# Mutating a nanobody against a LuxR family regulator

The target is a LuxR family transcriptional regulator from Cytophagia, possibly a single domain of it: MKKRILVVDDEVIIADDLCSTLNGLGYDALEPALSYKQAIDMLSTETVDLAILDINLGGRKTGMDVAEYIQEALEIPFIYLSSHTDTKTLELAKNTMPYAYLVKPYGASDVMAAIEIAFNNQKRYSENKGNIDTEQIPSLTAMEKVVIRKISENLSTKEIAEQLFISESTVKNHRHNICVKLDLAPGTHSLLKWVMENNQYIQ

The starting binder is a nanobody, numbered sequentially along its chain: EVQLVESGGGLVQAGESLRLSCAASGSILGFEDVGWYRQPPGKQREGVAAIFDGVLTVYAESVKGRFAISKANAKNTVYLQMNSLRPEDTAVYYCKVTEGKLSYWGQGTQVTVSS

The predicted pose of the binder on its target:
């Protein structure tokens, strides 16, 4: 079954060329959307497995606005089209957390690689589903937030210590301090249980 | 797939500085953790510096105050600024990116510090 890909680019020749490239690679390129409104209409009415978004759409709304809609309404990956002259726009775009970038000028192999990266990142994100967003938990230090995330990634105290360049006893101290701050009973199982129970709040 | 290419190594005298670069294929914005490791001659690979969650920097005790790790997101590049180099800093330096339990390593760049 072919993956259905929406190209969003206000430049018809570029959009058509990219769609032809996608079809030649074995994807199902949908009729391209040439504006923000067309993109939203297509995304709301068609099954789309991945979107390729030019950042500049020639109007008030940008490809980043399309990405925002995708993030709020859908759970599909998206890729930005970029050029070397769009450095200011690229800095703004990084805040939307794209699954990959496709840099102009590009060939068919670049397109295939970007799409494969985007789907692979979606798969890893889905496998890591439920990572805890600790920014909402007051009084946790940056180290404590990292320790919590590593626990949610199923890392042992030894593995965490190795990754963070600290001793296992220091990791155990961080786990203890986290338990105190979360008002949990002392012990390894209390924190692990809390982490597993709170994975669902990240969704 | 992520590919990592280190550069900036070389031969220097003690007290000098070097800046290592690690260029990543793909976006390092999608990778959780990035860092530098080193393997001194005849020893096991050891951690040098890392960034976690984009905000937590960690350093091995032997390099604190001398080395600084940084990221240039727009260039998909991680840097290691190494100041006040000592002969014991001689090693092959490796860039590493982690995603959960998965690790991606570069091929390494040699740093040699003569006295």
């Amino acid at each position: 079954m072919k993956k259905r890909i929406l190209v969003v680019d206000d430049e018809v020749i570029i959009a058509d060329d990219l769609c032809s490239t996608l079809n030649g690679l074995g994807y199902d390129a949908l009729e391209p959307a040439l504006s923000y409104k067309q993109a939203i209409d297509m995304l709301s009415t068609e099954t789309v497995d991945l979107a390729i978004l030019d950042i500049n759409l020639g109007g008030r709304k940008t490809g980043m606005d399309v990405a925002e809609y995708i993030q709020e309404a859908l759970e599909i990956p998206f890729i930005y089209l970029s050029s070397h002259t769009d450095t200011k726009t690229l800095e703004l775009a990084k805040n939307t957390m794209p699954y990959a970038y496709l840099v102009k000028p590009y060939g068919a192999s670049d397109v295939m690689a970007a799409i494969e990266i985007a789907f692979n990142n979606q798969k890893r994100y889905s496998e890591n589903k439920g990572n805890i967003d600790t920014e909402q938990i007051p009084s946790l230090t940056a180290m404590e937030k990292v320790v919590i995330r590593k626990i949610s990634e199923n890392l042992s105290t030894k593995e965490i210590a190795e990754q963070l360049f600290i001793s296992e006893s220091t990791v155990k101290n961080h786990r203890h301090n986290i338990c105190v701050k979360l008002d949990l009973a002392p012990g390894t199982h209390s924190l692990l249980k809390w982490v597993m129970e709170n994975n669902q709040y990240i969704q | 797939e992520v590919q990592l290419v280190e550069s900036g190594g070389g031969l220097v005298q003690a007290g000098e500085s070097l800046r290592l670069s690690c260029a990543a294929s793909g976006s390092i914005l999608g990778f959780e953790d990035v860092g530098w490791y080193r393997q001194p001659p005849g020893k096991q690979r050891e951690g040098v510096a890392a960034i976690f969650d984009g905000v937590l920097t960690v350093y091995a005790e032997s390099v604190k105050g001398r080395f600084a790790i940084s990221k240039a997101n727009a260039k998909n590049t991680v840097y290691l600024q190494m100041n006040s180099l000592r002969p014991e800093d001689t090693a092959v330096y490796y860039c590493k990116v982690t995603e959960g339990k998965l690790s991606y390593w570069g091929q390494g760049t040699q740093v040699t510090v003569s006295s």

All structures and binding effects here are model predictions, so experiments might tell a different story.

1. The binder with D33L, F52Y and V58I is predicted to underperform the incumbent, which is the starting nanobody for now. In the incumbent, D33 in CDR1 forms salt bridges with the target's R149 and K150. In CDR2, F52 packs against the target's V146, K150, Q163 and L164, and V58 against F165. The mutant cannot be placed reliably on the target. Leucine cannot form D33's salt bridges, a plausible cost, though any of the mutations could contribute.

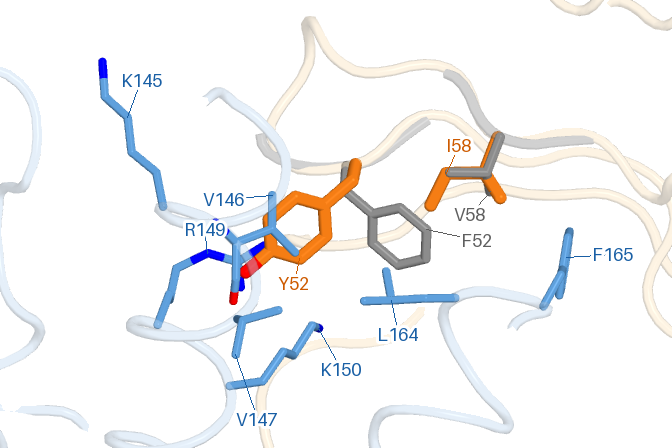
F52Y and V58I near the target's V146, K150, L164 and F165, with old side chains in gray, new ones in orange and target residues in blue. Throughout, dashed lines are the polar contacts of just the one model drawn; the text counts only contacts that most of the models share.

2. With F31P, D33R and L102Y, the interface is likely worse than the incumbent's. Neither F31 in CDR1 nor L102 in CDR3 has a steady target contact to lose, and the mutant's position is uncertain. The natural suspect is D33R, which puts a positive charge where an acid paired with the target's R149 and K150. The proline might also reshape CDR1.

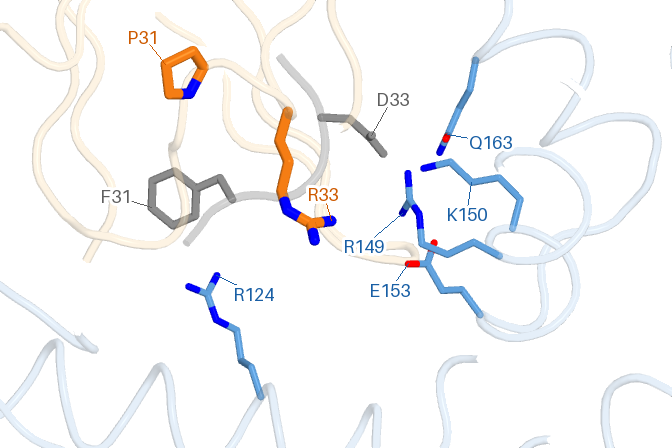
D33R and F31P, with the target's R149, K150 and E153.

3. V55W leaves the nanobody a weaker binder in the model. V55 sits in CDR2 without a steady hold on the target, and no trustworthy pose emerges for the tryptophan. Lost contacts therefore don't explain the result, although such a large ring may be hard to accommodate in this loop.

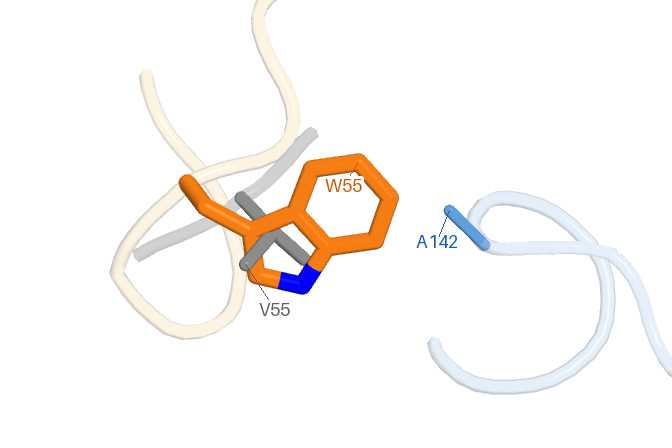
V55W beside the target's A142.

4. With E32L, D33N and G100D applied, predicted binding is reduced. E32 in CDR1 makes no lasting contact, while G100 in CDR3 only brushes the target's E153, L155 and Q163. The mutant has no reliable placement. Asparagine keeps the size of D33 but drops its charge, and D100 could bring an acid near the target's E153. Either change might hurt.

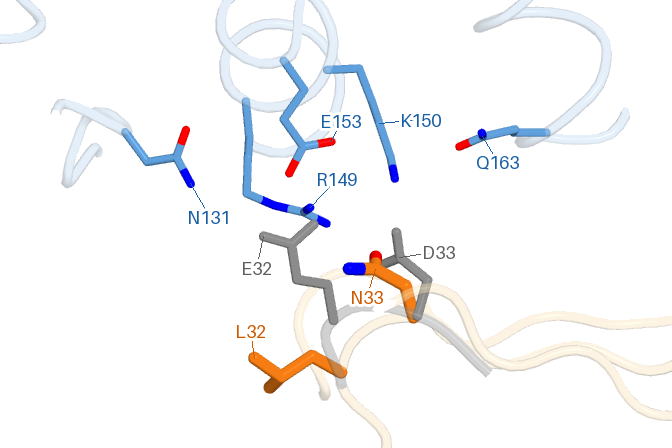
D33N and E32L, with the target's R149, K150 and E153.

5. The binder with A50P, D53N and L56G is expected to fall short of the incumbent. All three mutations replace CDR2 residues that touch the target: A50 rests on F165, D53 packs on V146 and R149 and forms a salt bridge with the latter, and L56 covers A142, M143 and V146. The mutant's pose is unresolved. It gives up a charge and a hydrophobic side chain while constraining the backbone with proline, and these effects cannot be separated.

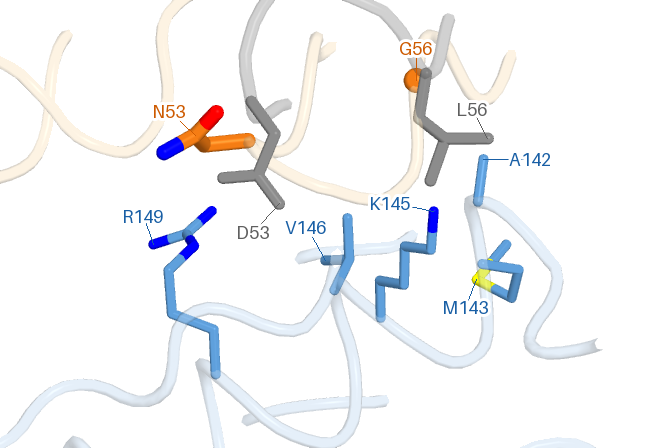
D53N and L56G, with the target's A142, M143, V146 and R149.

6. For E32Y, F52Q and V58I, the modelled interface is about as good as the incumbent's. Y32, like the glutamate before it, finds no steady partner. In a shifted pose, Q52 keeps the packing on the target's V146 and L164 and hydrogen bonds to K150, but no longer packs on Q163. I58 reaches M143 and L164 as well as F165, while the binder's L56 loses V146. Gains and losses seem to cancel, and the incumbent stays.

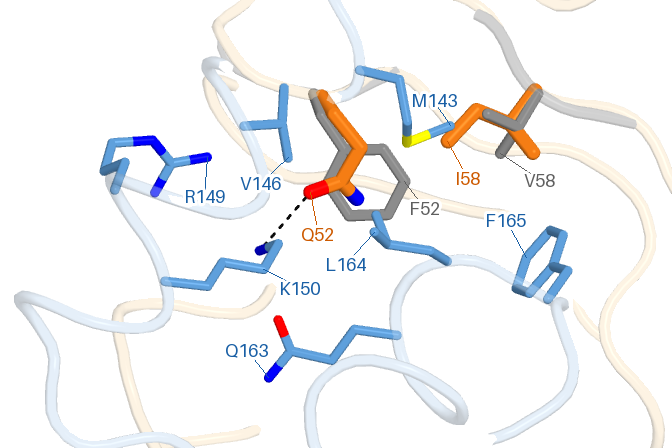
F52Q and V58I among the target's M143, V146, K150, L164 and F165.

7. L102V leaves the nanobody an equally good binder by prediction. L102 has no stable contact with the target, so shortening it may cost little. The mutant's pose is uncertain, however, which limits what the tie can teach. The mutation is not kept.

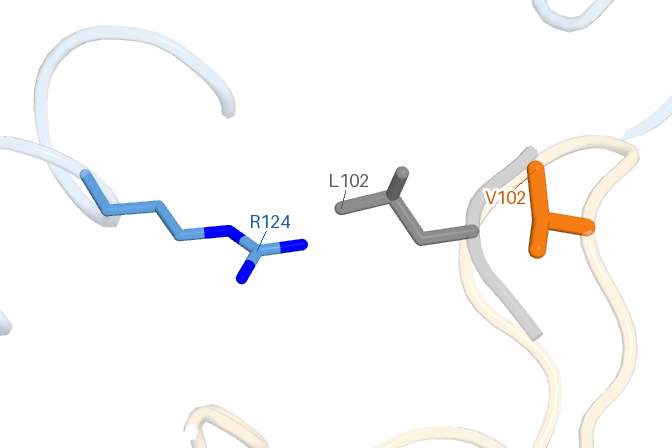
L102V and the target's R124.

8. With F52N, Y59M and L102Q applied, binding is presumably reduced. Y59 in CDR2 only grazes the target's F165 and L102 has no steady partner, so F52 has the most contact to lose. The model offers no dependable pose. Since the mutant carrying Q52 held its ground, polarity alone is an unlikely explanation. Asparagine may be too short to reach the target's V146 and L164, or the other mutations may be responsible.

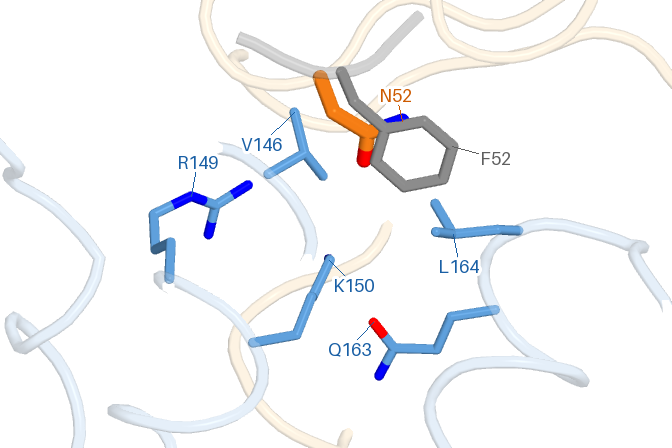
F52N, with the target's V146, K150, Q163 and L164.

9. The binder with L29Y, E32P and Y59F is predicted to outbind the incumbent. The pose shifts, and P32 now packs on the target's R149, where E32 had no steady contact. Y29 in CDR1 loses the leucine's faint touch on M97, F59 still only skims F165, and the binder's D53 stops packing on V146. Proline may help by stiffening CDR1 right next to D33, but its contribution is not isolated. All three mutations go into the new incumbent.

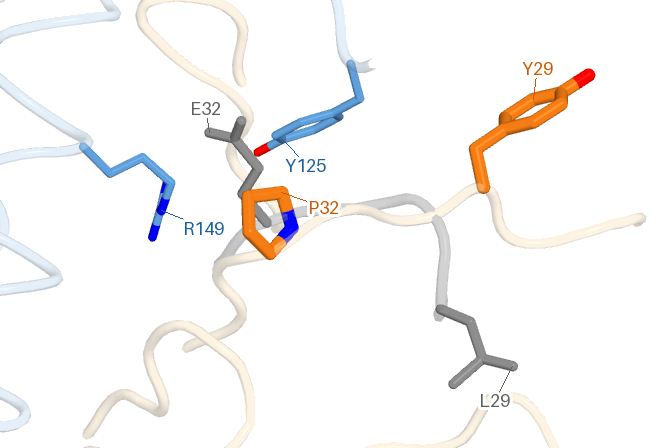
E32P and L29Y, with the target's Y125 and R149.

10. With L56F and G100F, the interface is likely worse than the incumbent's. L56 lies against the target's A142, M143 and V146, and in the current pose the backbone of G100 hydrogen bonds to E153 and Q163. The mutant cannot be positioned with confidence. An aromatic ring might crowd the patch that leucine fits, or leave too little room for the CDR3 backbone to approach.

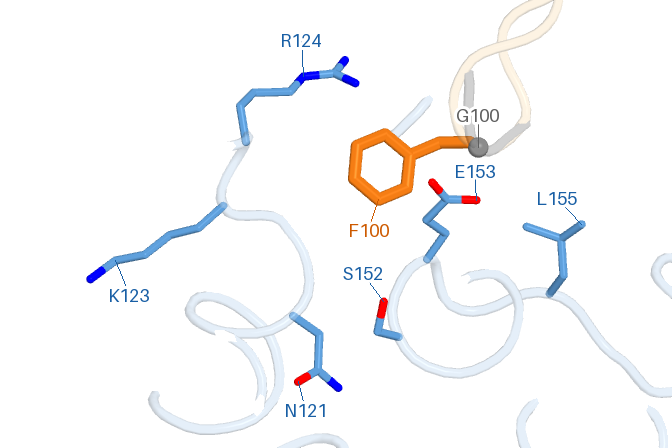
G100F, with the target's S152, E153 and L155.

11. F52H leaves the nanobody about as good a binder in the model. Histidine preserves the packing on the target's V146, K150, Q163 and L164, and adds hydrogen bonds to K150 and the backbone of Q163. The pose shifts, bringing the binder's D53 onto V146 and its V58 onto L164. The added contacts yield no clear gain, perhaps because burying a polar ring has its own cost. The incumbent keeps F52.

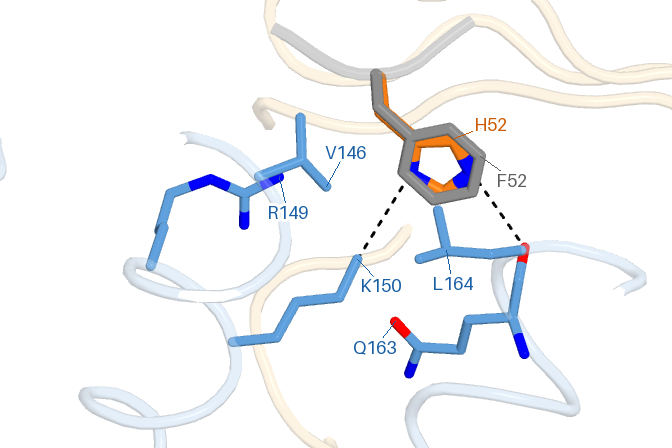
F52H among the target's V146, K150, Q163 and L164.

12. With D33W, E99V and K101S applied, predicted binding is sharply reduced. In the incumbent, D33 pairs with the target's R149 and K150, despite lying close to the like-charged E153. In CDR3, K101 packs on L155 and forms a salt bridge with E159, while E99 has no steady contact. No reliable pose is found. Removing salt bridges from two loops at once is a plausible cause of so large a drop.

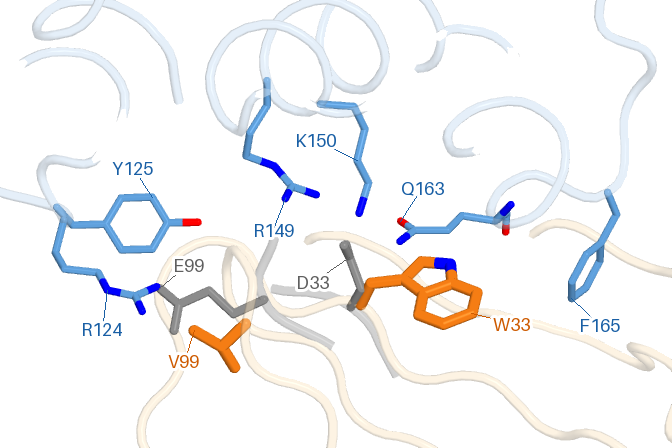
D33W and E99V, with the target's R124, R149 and K150.

13. The binder with G100A is expected to match the incumbent. Glycine's backbone hydrogen bonds to the target's E153 and Q163 give way to alanine packing on E153. This looks like an even trade, suggesting that there is room for a methyl group here. The incumbent retains glycine.

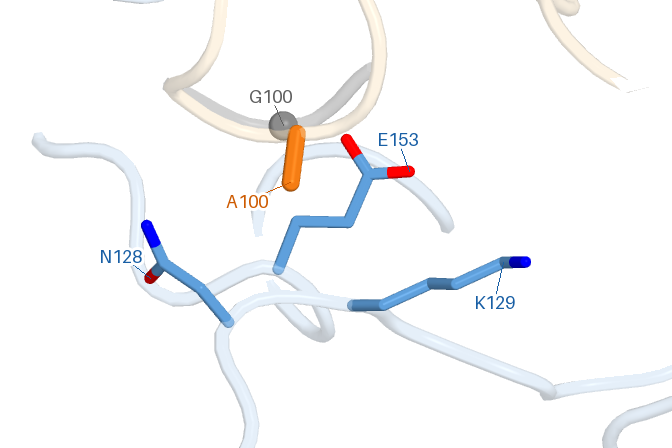
G100A, with the target's N128, K129 and E153.

14. With T57L and K101R, the interface is likely better than the incumbent's. T57 in CDR2 had no steady contact, whereas L57 packs on the target's S44, T45 and E46 and hydrogen bonds to T47 through its backbone. R101 keeps the salt bridge to E159 and swaps packing on L155 for a hydrogen bond to the backbone of N154. As the pose shifts, the binder's G54 forms a backbone-to-backbone hydrogen bond with E75, V55 meets I76, D53 regains V146, and D33 escapes the like charge of E153. The broader footprint probably explains the gain, though neither mutation can claim it alone. Both are carried forward.

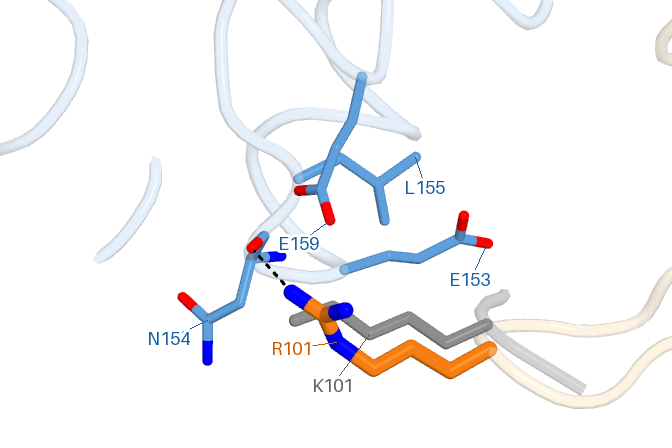
K101R, with the target's N154, L155 and E159.

15. D53E leaves the nanobody a weaker binder by prediction. Glutamate keeps the aspartate's salt bridge to the target's R149 and its packing on V146, and even adds packing on R149. The contacts don't account for the decline. One possibility is that the longer, more flexible side chain pays more to hold the same charge in place.

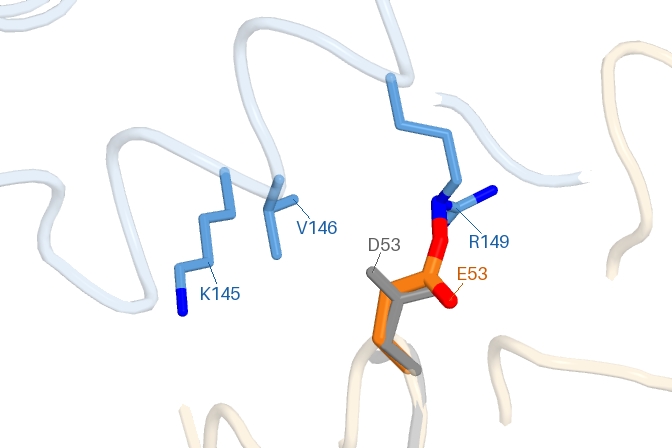
D53E beside the target's K145, V146 and R149.

16. With D53E and F59Y applied, binding is presumably much reduced. In the incumbent, D53 pairs with the target's R149 and F59 now packs on T45, but the mutant has no dependable pose. The drop is larger than with D53E alone, which suggests that restoring the tyrosine adds a cost, at least alongside E53. Its hydroxyl may fit poorly near T45.

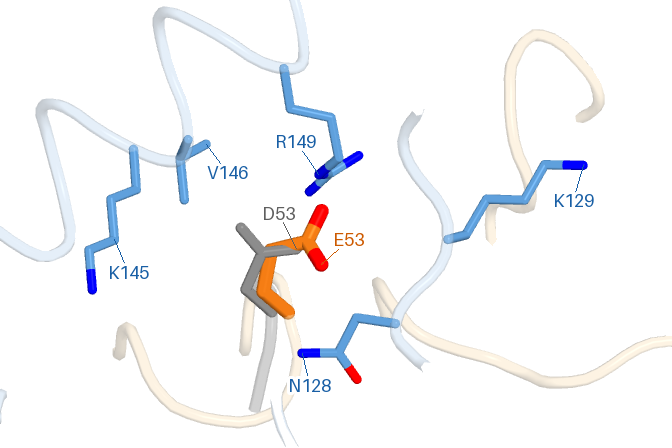
D53E, with the target's K129, K145, V146 and R149.

17. The binder with F52H is predicted to outbind the incumbent. Histidine packs on the target's V146, Q163 and L164 as phenylalanine did, replaces packing on K150 with a hydrogen bond, and bonds to the backbone of Q163. The binder's V58 also gains L164. This mutation only tied in mutant 11, before T57L and K101R were present, so their altered pose may let similar hydrogen bonds count for more. H52 joins the incumbent.

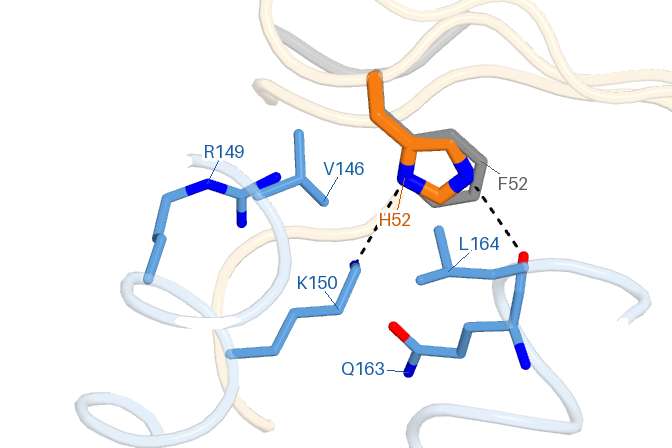
F52H, with the target's V146, R149, K150, Q163 and L164.

18. With H52E and D53R, the interface is likely far worse than the incumbent's. E52 forms a salt bridge with the target's K150 and still packs on V146 and L164, but loses Q163. R53 leaves V146 and presses its positive charge against R149, where aspartate had a salt bridge. Elsewhere, the binder's P32 loses R149, V55 loses E75 and L56 loses A142. Repulsion at R149 is a likely contributor, although the two mutations are not separated.

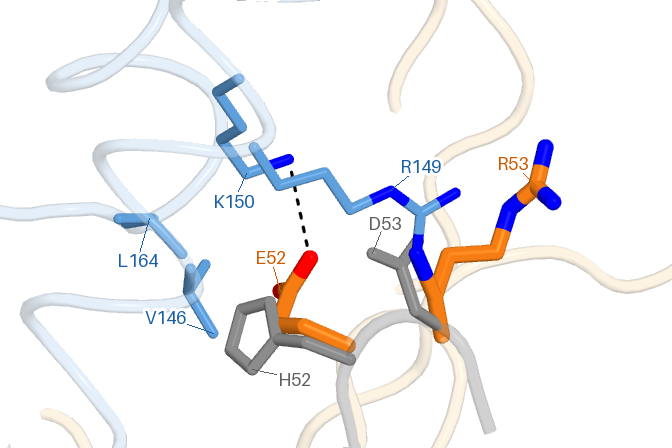
H52E and D53R, with the target's V146, R149, K150 and L164.

The best design overall is mutant 17, which carries L29Y, E32P, F52H, T57L, Y59F and K101R. It is predicted to bind far better than the starting nanobody, with moderate confidence in the modelled interface.

Its sequence is: EVQLVESGGGLVQAGESLRLSCAASGSIYGFPDVGWYRQPPGKQREGVAAIHDGVLLVFAESVKGRFAISKANAKNTVYLQMNSLRPEDTAVYYCKVTEGRLSYWGQGTQVTVSS

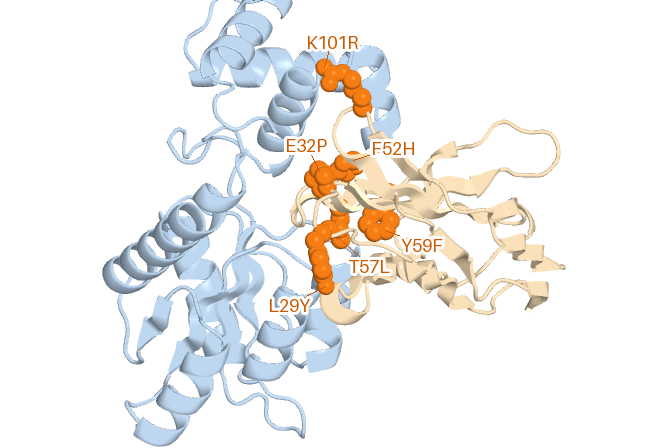
The final complex, with the target in pale blue, the binder in pale orange and side chains that differ from the start as orange spheres.

So what does this target want? The predictions favor acids facing its helical R149 and K150, supplied by the binder's D33 and D53, with P32 packing on R149. Aspartate is preferred to glutamate at 53. Every mutant that neutralizes or reverses either charge fares worse, though each carries other mutations too. At binder position 52, the final pose favors histidine, which packs on the target's V146 and L164 while hydrogen bonding to K150 and Q163.

Around this polar center, the predictions favor hydrophobic side chains. The binder's V55 covers the target's E75, I76 and A142, and L56 covers T47, A142, M143 and V146. V58, A50 and the framework's Y37 meet F165. L57 and F59 extend the interface onto the target's S44 to T47 stretch, and framework residues add backbone hydrogen bonds, I69 with S44 and N73 and A74 with E72.

In CDR3, a small residue at 100, glycine or alanine, suits the approach to the target's E153. R101 arrives with a predicted gain but has no steady contact in the final model, so its role is less certain. The predictions argue against a positive charge facing R149, against tryptophan at 55 in the starting pose and, more tentatively, against bulky rings at 56 and 100 or a return to tyrosine at 59.